# Reviewing changes to a minibinder against a phosphotyrosine protein phosphatase I domain-containing protein

The site on this target, a phosphotyrosine protein phosphatase I domain-containing protein, posed a problem of mixed chemistry. Its helices and loops set a few nonpolar side chains among acidic and basic ones, so a binder had to cover a greasy surface while accommodating charges of both signs.

Target sequence: MDLTHSKLRHVLYVCVHNAGRSQMAEAFTNAIAARRGLAVRGLSAGTEAGERVNPMAVQVMEEIGLSLEGQSPKQLTQEMADRSSRIVTMGCGVDATSCPARMHLSEDWGLDDPAGKPIEKVREIRDQIHRRVEGLLSEIAADQGKRP

Starting sequence of the 82-residue helical minibinder: GEEEEAENFAQSIMDAVRYYVRKFRSAKSPADKRRIVQKMYRRLRQYFEWLREQHGEEEYERVFNRVYNRITRFARRLLAAQ

Here is the predicted structure of the unmutated complex.
């Protein structure tokens, strides 16, 4: 088994403010990768980064034992995009201005924006992200098993 | 509109308050109850700070007044039940 030589893969999650959806996706990715021993690192950024993480996102993640304490929105840079093997957009309003075409997007999850929604809807969005991240990490794990 | 937006924020904050009240009522020890109250205060402070920064002072005041009235009524009911 060649686990010590697996290259670390970065998955970049992008939304507009990096205050909700992409923060949750990053947290799920890092928690699941750690638990499973996967050489994967989640990153997240916003096309127009906000000032603080959405407290509703903090709340719903805390309910399931994951912390967003200490996280801050980050402005998307070309370096982040260039370093990432997978780039996932969370439904950034789905226009080219919000998700620049120069990013070579792997996929778009088209998730509702949790901002201003009732907490039950925010929980639904959280759970959708969880399932999507599980699926993505399973795909990445299968690809890493295909060593050259 | 502004009225619907402020009401949605106020409802979301009250949902968080109800969550912590449930945790408080089900907690088994006084130490756990104190921890839950402290966390609730921290979360509410973060929520209102975020609201002021993202939506401005006027929206903050609209939401704060809605939440304050609801929390005050709720607290009075709890004290009256003692």
């Amino acid at each position: 088994m060649d686990l010590t030589h697996s290259k670390l893969r970065h998955v970049l999650y992008v939304c507009v403010h990096n205050a909700g959806r992409s923060q949750m996706a990053e947290a799920f990715t890092n928690a699941i990768a750690a638990r499973r021993g996967l050489a994967v690192r989640g990153l997240s950024a916003g096309t127009e980064a906000g000032e603080r993480v959405n407290p509703m996102a903090v709340q719903v993640m805390e309910e399931i034992g994951l912390s967003l304490e200490g996280q801050s929105p980050k402005q998307l840079t070309q370096e982040m995009a260039d370093r990432s093997s997978r780039i996932v957009t969370m439904g950034c309003g789905v226009d080219a201005t919000s998700c620049p075409a120069r990013m070579h997007l792997s996929e778009d999850w088209g998730l509702d924006d949790p901002a201003g929604k009732p907490i039950e809807k925010v929980r639904e969005i959280r759970d959708q992200i969880h399932r999507r991240v599980e699926g993505l990490l399973s795909e990445i794990a299968a690809d890493q098993g295909k060593r050259p | 509109g502004e009225e619907e937006e402020a009401e949605n924020f106020a409802q979301s904050i009250m949902d968080a308050v109800r969550y912590y009240v449930r945790k408080f009522r089900s907690a088994k020890s006084p130490a756990d109850k104190r921890r839950i109250v402290q966390k609730m205060y921290r979360r509410l402070r973060q929520y209102f700070e975020w609201l002021r920064e993202q939506h401005g002072e006027e929206e903050y005041e609209r939401v704060f007044n809605r939440v304050y009235n609801r929390i005050t009524r709720f607290a009075r009911r709890l004290l009256a039940a003692q």

All structures and effects on binding described here were computed, and none was measured. Each round altered the template, meaning the best design up to that point.

## Round 1: R43K

The change exchanged one positive residue for another in the binder's second helix. The starting design could not be placed reliably on the target, so R43 had no known partners. Predicted binding was reduced, and the change was dropped. The lysine variant's position was equally uncertain, leaving no contacts to explain the result.

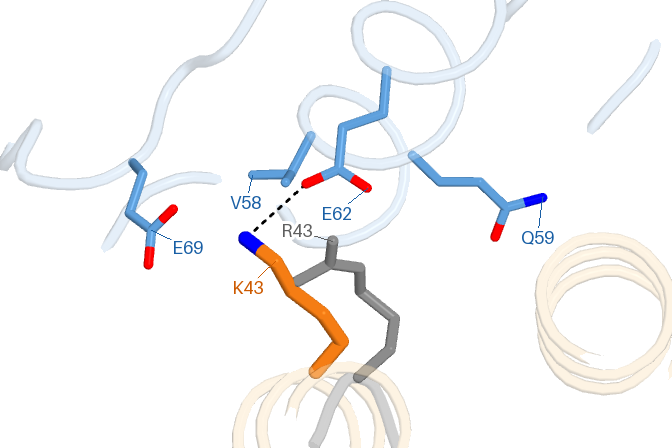
R43K near target V58, Q59, E62 and E69, with the old side chain in gray, the new one in orange and target residues in blue. These views use one predicted model apiece and draw its polar contacts as dashes; the text counts only contacts that most of the models share.

## Round 2: F9Y

This change added a hydroxyl to F9, a first-helix residue whose contacts were likewise unknown. Predicted affinity increased greatly, and the variant became the template.

Y9 lay against target M56 and G116 and hydrogen-bonded to the G116 backbone. The ring could cover nonpolar surface while the hydroxyl supplied a directional bond, a pairing that probably helped fix the binder in one orientation.

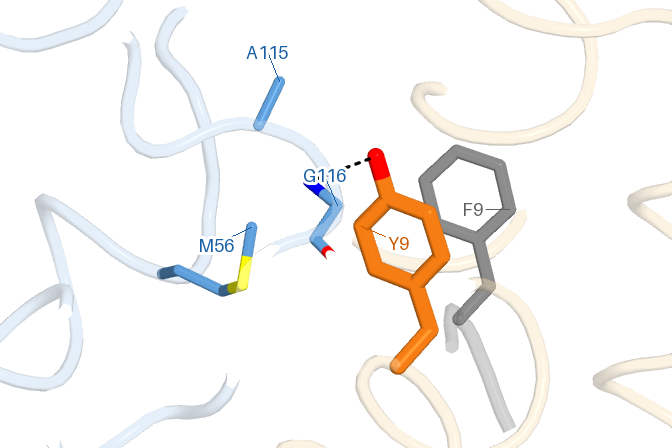
F9Y with target M56, A115 and G116.

## Round 3: A16L+R43M+E49D

In the template, first-helix A16 touched target Q59. On the second helix, R43 rested on target V58 and formed salt bridges with E62 and E69, while E49 paired with target R52. Predicted binding was essentially unchanged, so the template stayed.

L16 still met Q59, M43 kept only the V58 contact, and D49 just grazed R52. Binder Y20 lost a hydrogen bond to target E62, and binder Y47 lost contact with target M56. Compensation may have come from binder K39, which picked up target E69, and from relief of the repulsion between binder D15 and target E63.

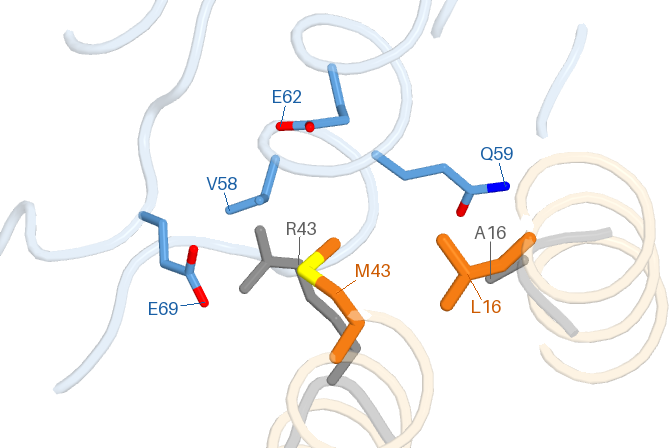
R43M and A16L with target V58, Q59, E62 and E69.

## Round 4: D15G+R42P+E53Q

First-helix D15 hydrogen-bonded to target Q59 and paired with R123, though it sat near the acidic E63. In the second helix, R42 and E53 formed salt bridges with target E69 and R52, respectively. The variant was far less likely to bind, by the model, and was discarded.

It no longer had a dependable placement. Three charge pairs had been removed, and both glycine and proline tend to destabilize helices, so no single change could be blamed.

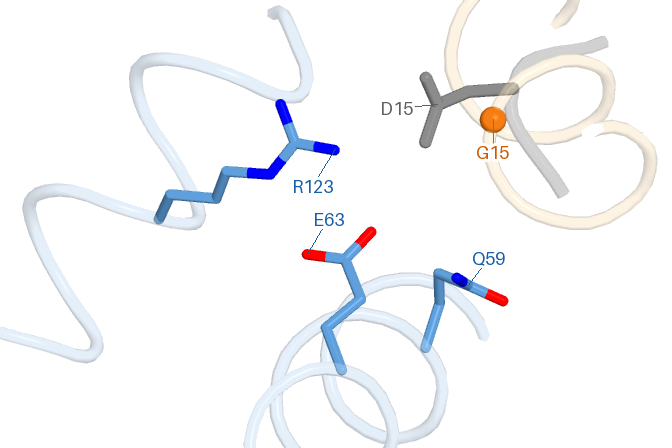
D15G with target Q59, E63 and R123.

## Round 5: N8F

N8, in the first helix, hydrogen-bonded to the backbone of target G116 and lay along K117 and P118. With phenylalanine there, predicted affinity fell sharply, and the template was retained.

The model could not settle on a complex. A phenyl ring cannot replace an amide's hydrogen bond, and it may also have been too bulky beside this loop.

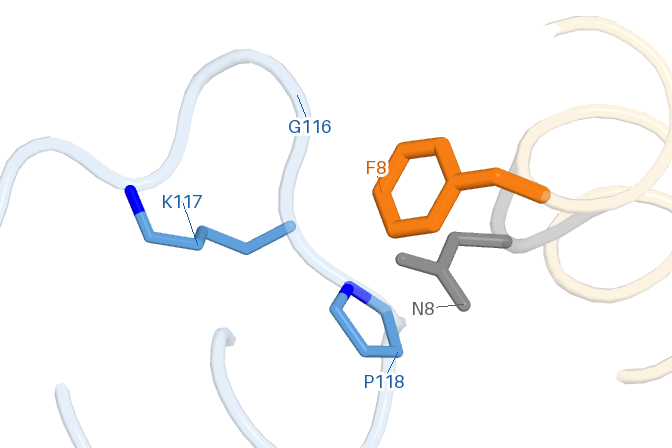
N8F with target G116, K117 and P118.

## Round 6: E5Q+Y47M+W50V

First-helix E5 touched target G116. In the second helix, Y47 covered target P55 and M56 and hydrogen-bonded to Q59, while W50 lay across target R52, N54 and P55. Together, the changes were expected to reduce affinity severely, and none was kept.

The binder's placement again became uncertain. Losing two aromatic rings around target P55 was a plausible cause, although the three effects could not be separated.

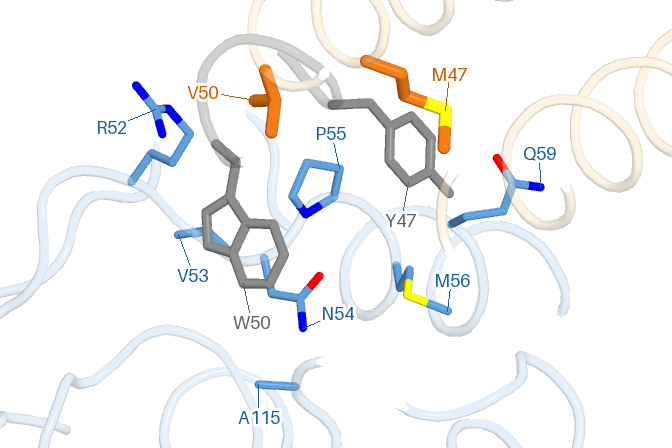
W50V and Y47M with target R52, V53, N54, P55, M56, Q59 and A115.

## Round 7: E53D

This change shortened the second-helix acid that paired with target R52. Predicted affinity was higher, and D53 entered the template.

The aspartate kept the salt bridge and also nestled against R52, despite approaching the negative charge of target E51. A shorter, less flexible side chain may have held the arginine more snugly.

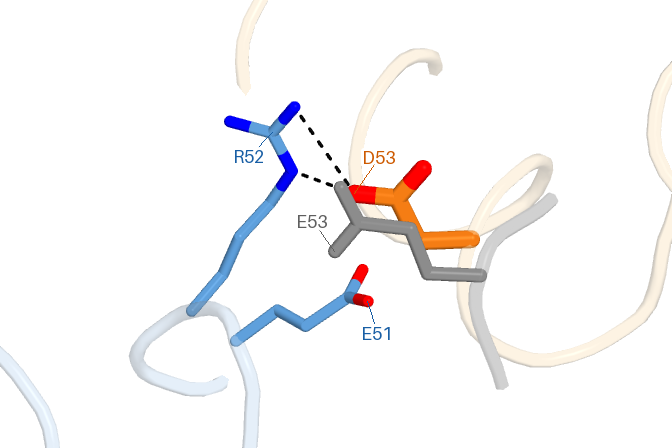
E53D with target E51 and R52.

## Round 8: E49D

One helical turn away, binder E49 both touched target R52 and formed a salt bridge with it. Shortening this acid left predicted binding about the same, and E49 stayed.

D49 maintained contact but lost the salt bridge. That pairing seemed dispensable, perhaps because binder D53 already engaged the arginine.

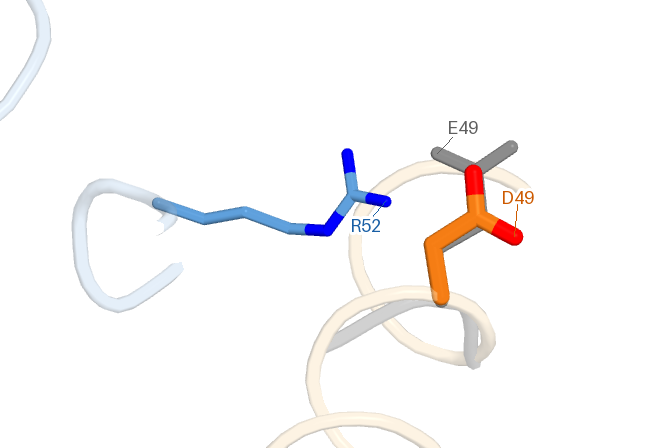
E49D with target R52.

## Round 9: S12T

S12, on the first helix, sat against target M56 and I119. Threonine added just one methyl group, yet predicted affinity decreased steeply, and the change was rejected.

T12 touched the same two residues, so the contacts alone did not explain the drop. A branch so near the backbone may have crowded a tight space, and threonine is also a relatively poor helix former.

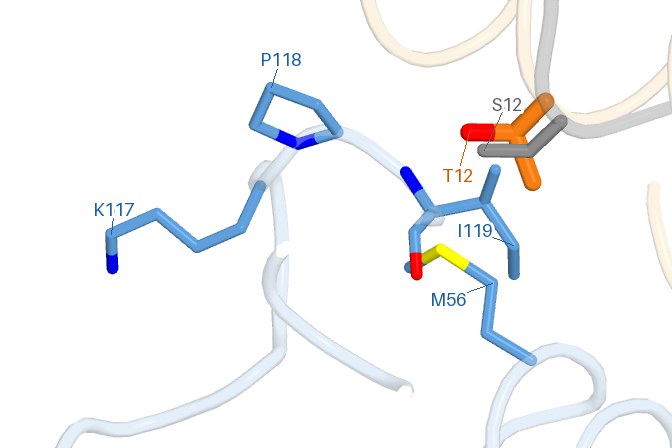
S12T with target M56, K117, P118 and I119.

## Round 10: D15R

The change reversed the charge of binder D15, which in this template formed a salt bridge with target R123. Predicted binding was greatly reduced, so aspartate remained.

R15 reached target I119 and paired with E120, but it also brought positive charge close to R123. The new salt bridge apparently could not make up for turning the original attraction into repulsion.

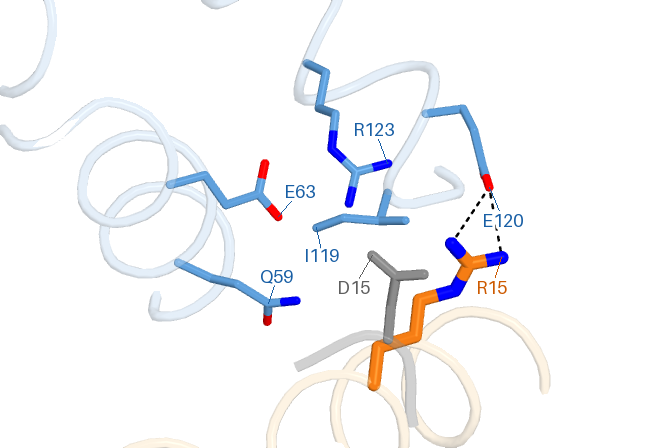
D15R with target Q59, E63, I119, E120 and R123.

## Round 11: D15E+Y19F+R43P

Binder D15 paired with target R123, and first-helix Y19 leaned on target E62. Binder R43 touched target V58 and bridged to E62 and E69. By the model, the combination was much less likely to bind, and it was set aside.

E15 kept the R123 bridge and touched I119, but came near both target E63 and E120. F19 contacted E62 and E63, P43 made no lasting contact, and binder K39 lost a salt bridge with target E62. A proline inside the second helix was a likely culprit, though the other changes could have contributed.

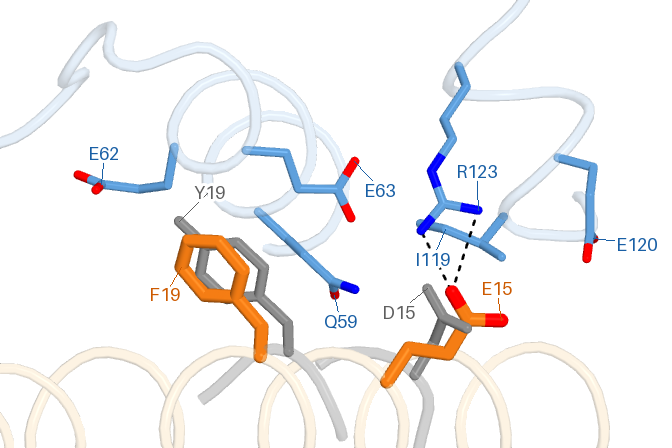
D15E and Y19F with target Q59, E62, E63, I119, E120 and R123.

## Round 12: D15Y

Here a neutral aromatic residue replaced the binder's acidic partner for target R123. Predicted affinity was much lower, and the template stood.

Y15 touched target I119 and hydrogen-bonded to E120, but the R123 bridge was gone. Taken with the arginine result, this suggested that reaching I119 and E120 was no substitute for a compact acid facing R123.

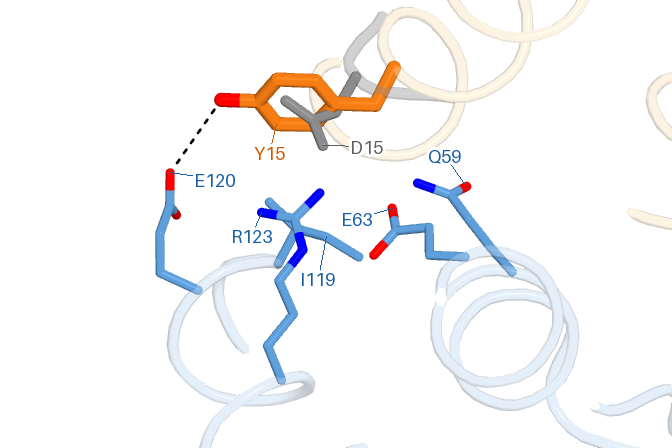
D15Y with target Q59, E63, I119, E120 and R123.

## Round 13: Y9E

Binder Y9 covered target M56 and G116 and bonded to the G116 backbone. Replacing it with glutamate was expected to reduce affinity drastically, and tyrosine was kept.

E9 only brushed G116. Binder N8 also lost its hold on target G116 and K117, and binder D53 its close fit against target R52. Since phenylalanine had fared poorly too, the position probably needed both the ring and its hydroxyl.

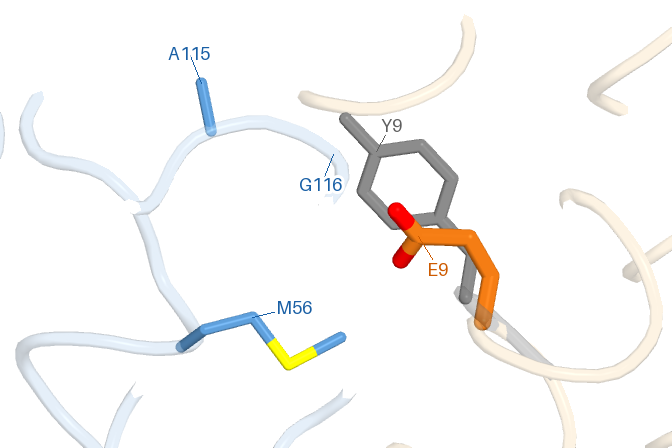
Y9E with target M56, A115 and G116.

## Round 14: W50Y

Binder W50 spanned target R52, V53, N54 and P55. With the smaller aromatic in its place, predicted binding improved, and this became the template.

Y50 touched the same four residues, so the contacts offered no clear explanation. Its single ring may simply have fitted this stretch of the target more comfortably.

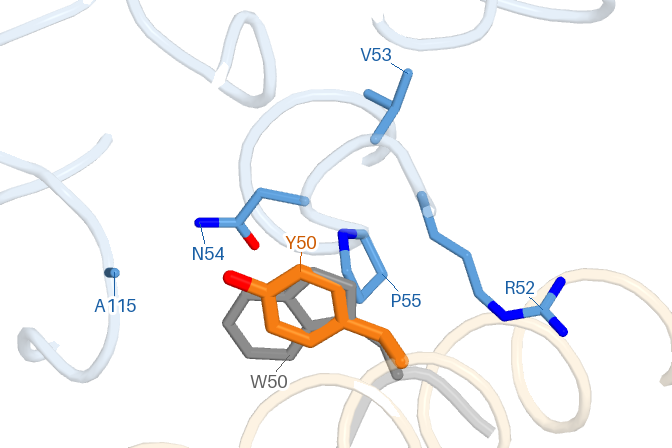
W50Y with target R52, V53, N54, P55 and A115.

## Round 15: S12A+Q46L+N69P

Binder S12 touched target M56 and I119, and its backbone hydrogen-bonded to Q59. Second-helix Q46 only skimmed target P55, V58 and E69, while third-helix N69 had no persistent contact. Predicted affinity increased, and all three changes were carried forward.

A12 preserved the serine's interactions, L46 settled against target R52 and P55, and P69 stayed off the interface. Binder Y19 gained contact with target E62, while binder D53 fitted less closely against target R52. Leucine's nonpolar surface and alanine's small, helix-favoring side chain were both plausible contributors, but neither was tested alone.

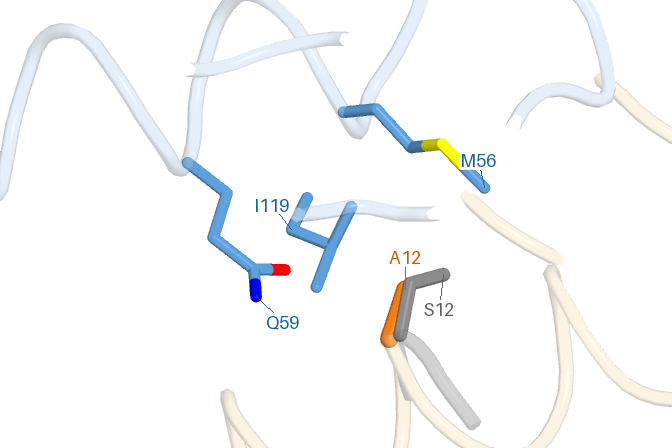
S12A with target M56, Q59 and I119.

## Round 16: K39R

Second-helix K39 had no consistent target partner in this template. Arginine made no appreciable difference to predicted affinity and was not adopted.

R39 did form a salt bridge with target E62. That acid already had binder R43 as a partner, so another exposed charge pair may have added little.

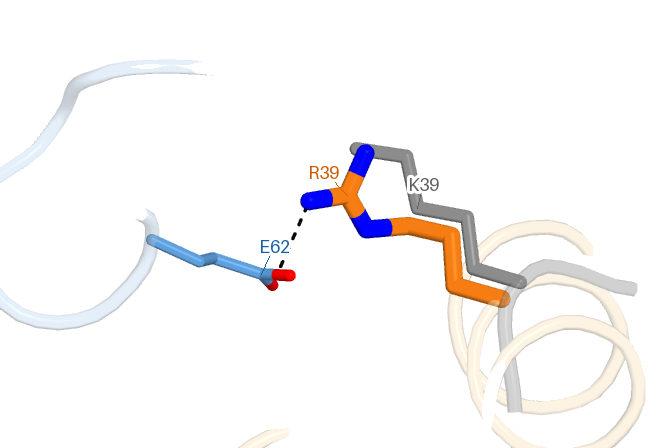
K39R with target E62.

## Round 17: Y19W

Binder Y19 lay against target E62 and hydrogen-bonded to it. The tryptophan variant was about as likely to bind, by the model, and tyrosine stayed.

W19 kept the contact without the hydrogen bond. Either that bond mattered little or the larger ring offset its loss.

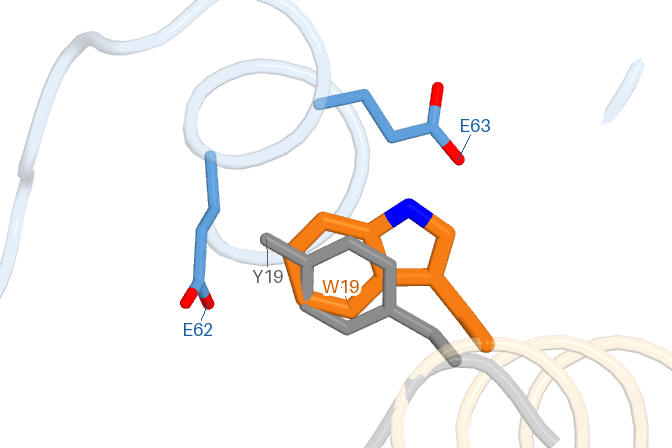
Y19W with target E62 and E63.

## Round 18: E49D

This change was repeated on the newer template, where binder E49 still touched and paired with target R52. Predicted binding was again effectively unchanged, and the template was kept.

D49 retained the contact without the salt bridge, and binder Y19 sat less closely against target E62. The result reinforced the impression that this charge pair contributed little.

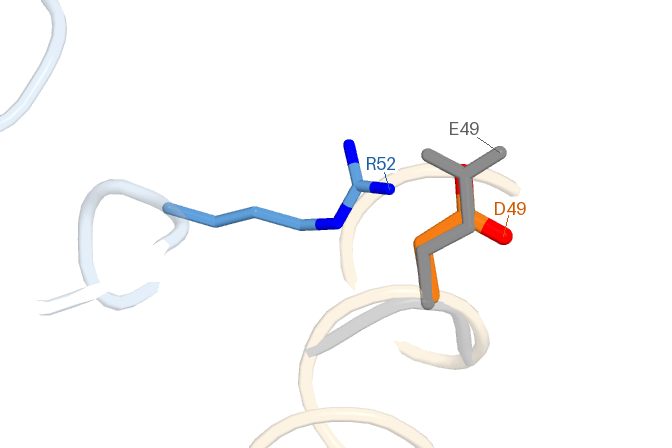
E49D with target R52.

## The resulting design: F9Y+S12A+Q46L+W50Y+E53D+N69P

The best design came from round 15. Its predicted affinity was far higher than that of the start, and its interface was modelled with confidence.

Final sequence: GEEEEAENYAQAIMDAVRYYVRKFRSAKSPADKRRIVQKMYRRLRLYFEYLRDQHGEEEYERVFNRVYPRITRFARRLLAAQ

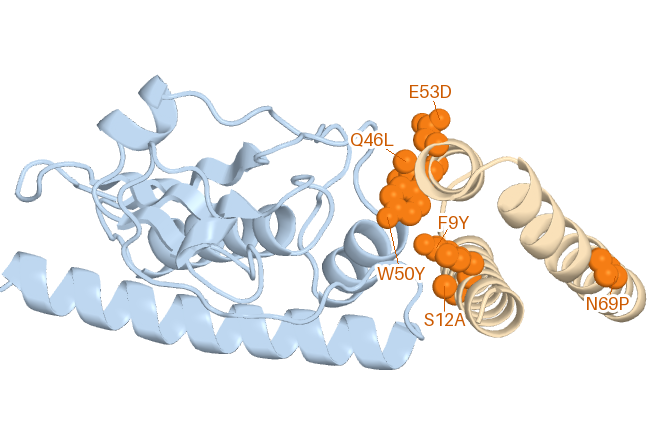
The whole final complex, with the target in pale blue, the binder in pale orange and side chains that differ from the start as orange spheres.

## What this target wanted from a binder

On the binder's first helix, the predictions favored tyrosine at 9 and asparagine at 8, both bonding to the backbone of target G116. They also favored a small, unbranched residue at 12 against target M56 and I119, and aspartate at 15 facing target R123.

On the second helix, the preferred design surrounded target P55 with L46, Y47 and Y50, and offered D53 to target R52. Of these, only Y50 and D53 were shown individually to improve predicted binding. Binder R42 and R43 met the target's acidic E69 and E62, although methionine at 43 was tolerated in one combination. Binder positions 19, 39 and 49 accepted conservative changes with little predicted effect.

The predictions argued against phenylalanine at 8, phenylalanine or glutamate at 9, threonine at 12, and arginine or tyrosine at 15. With less certainty, because these changes came in groups, they also discouraged proline at 42 or 43 and removing the aromatic rings at 47 and 50.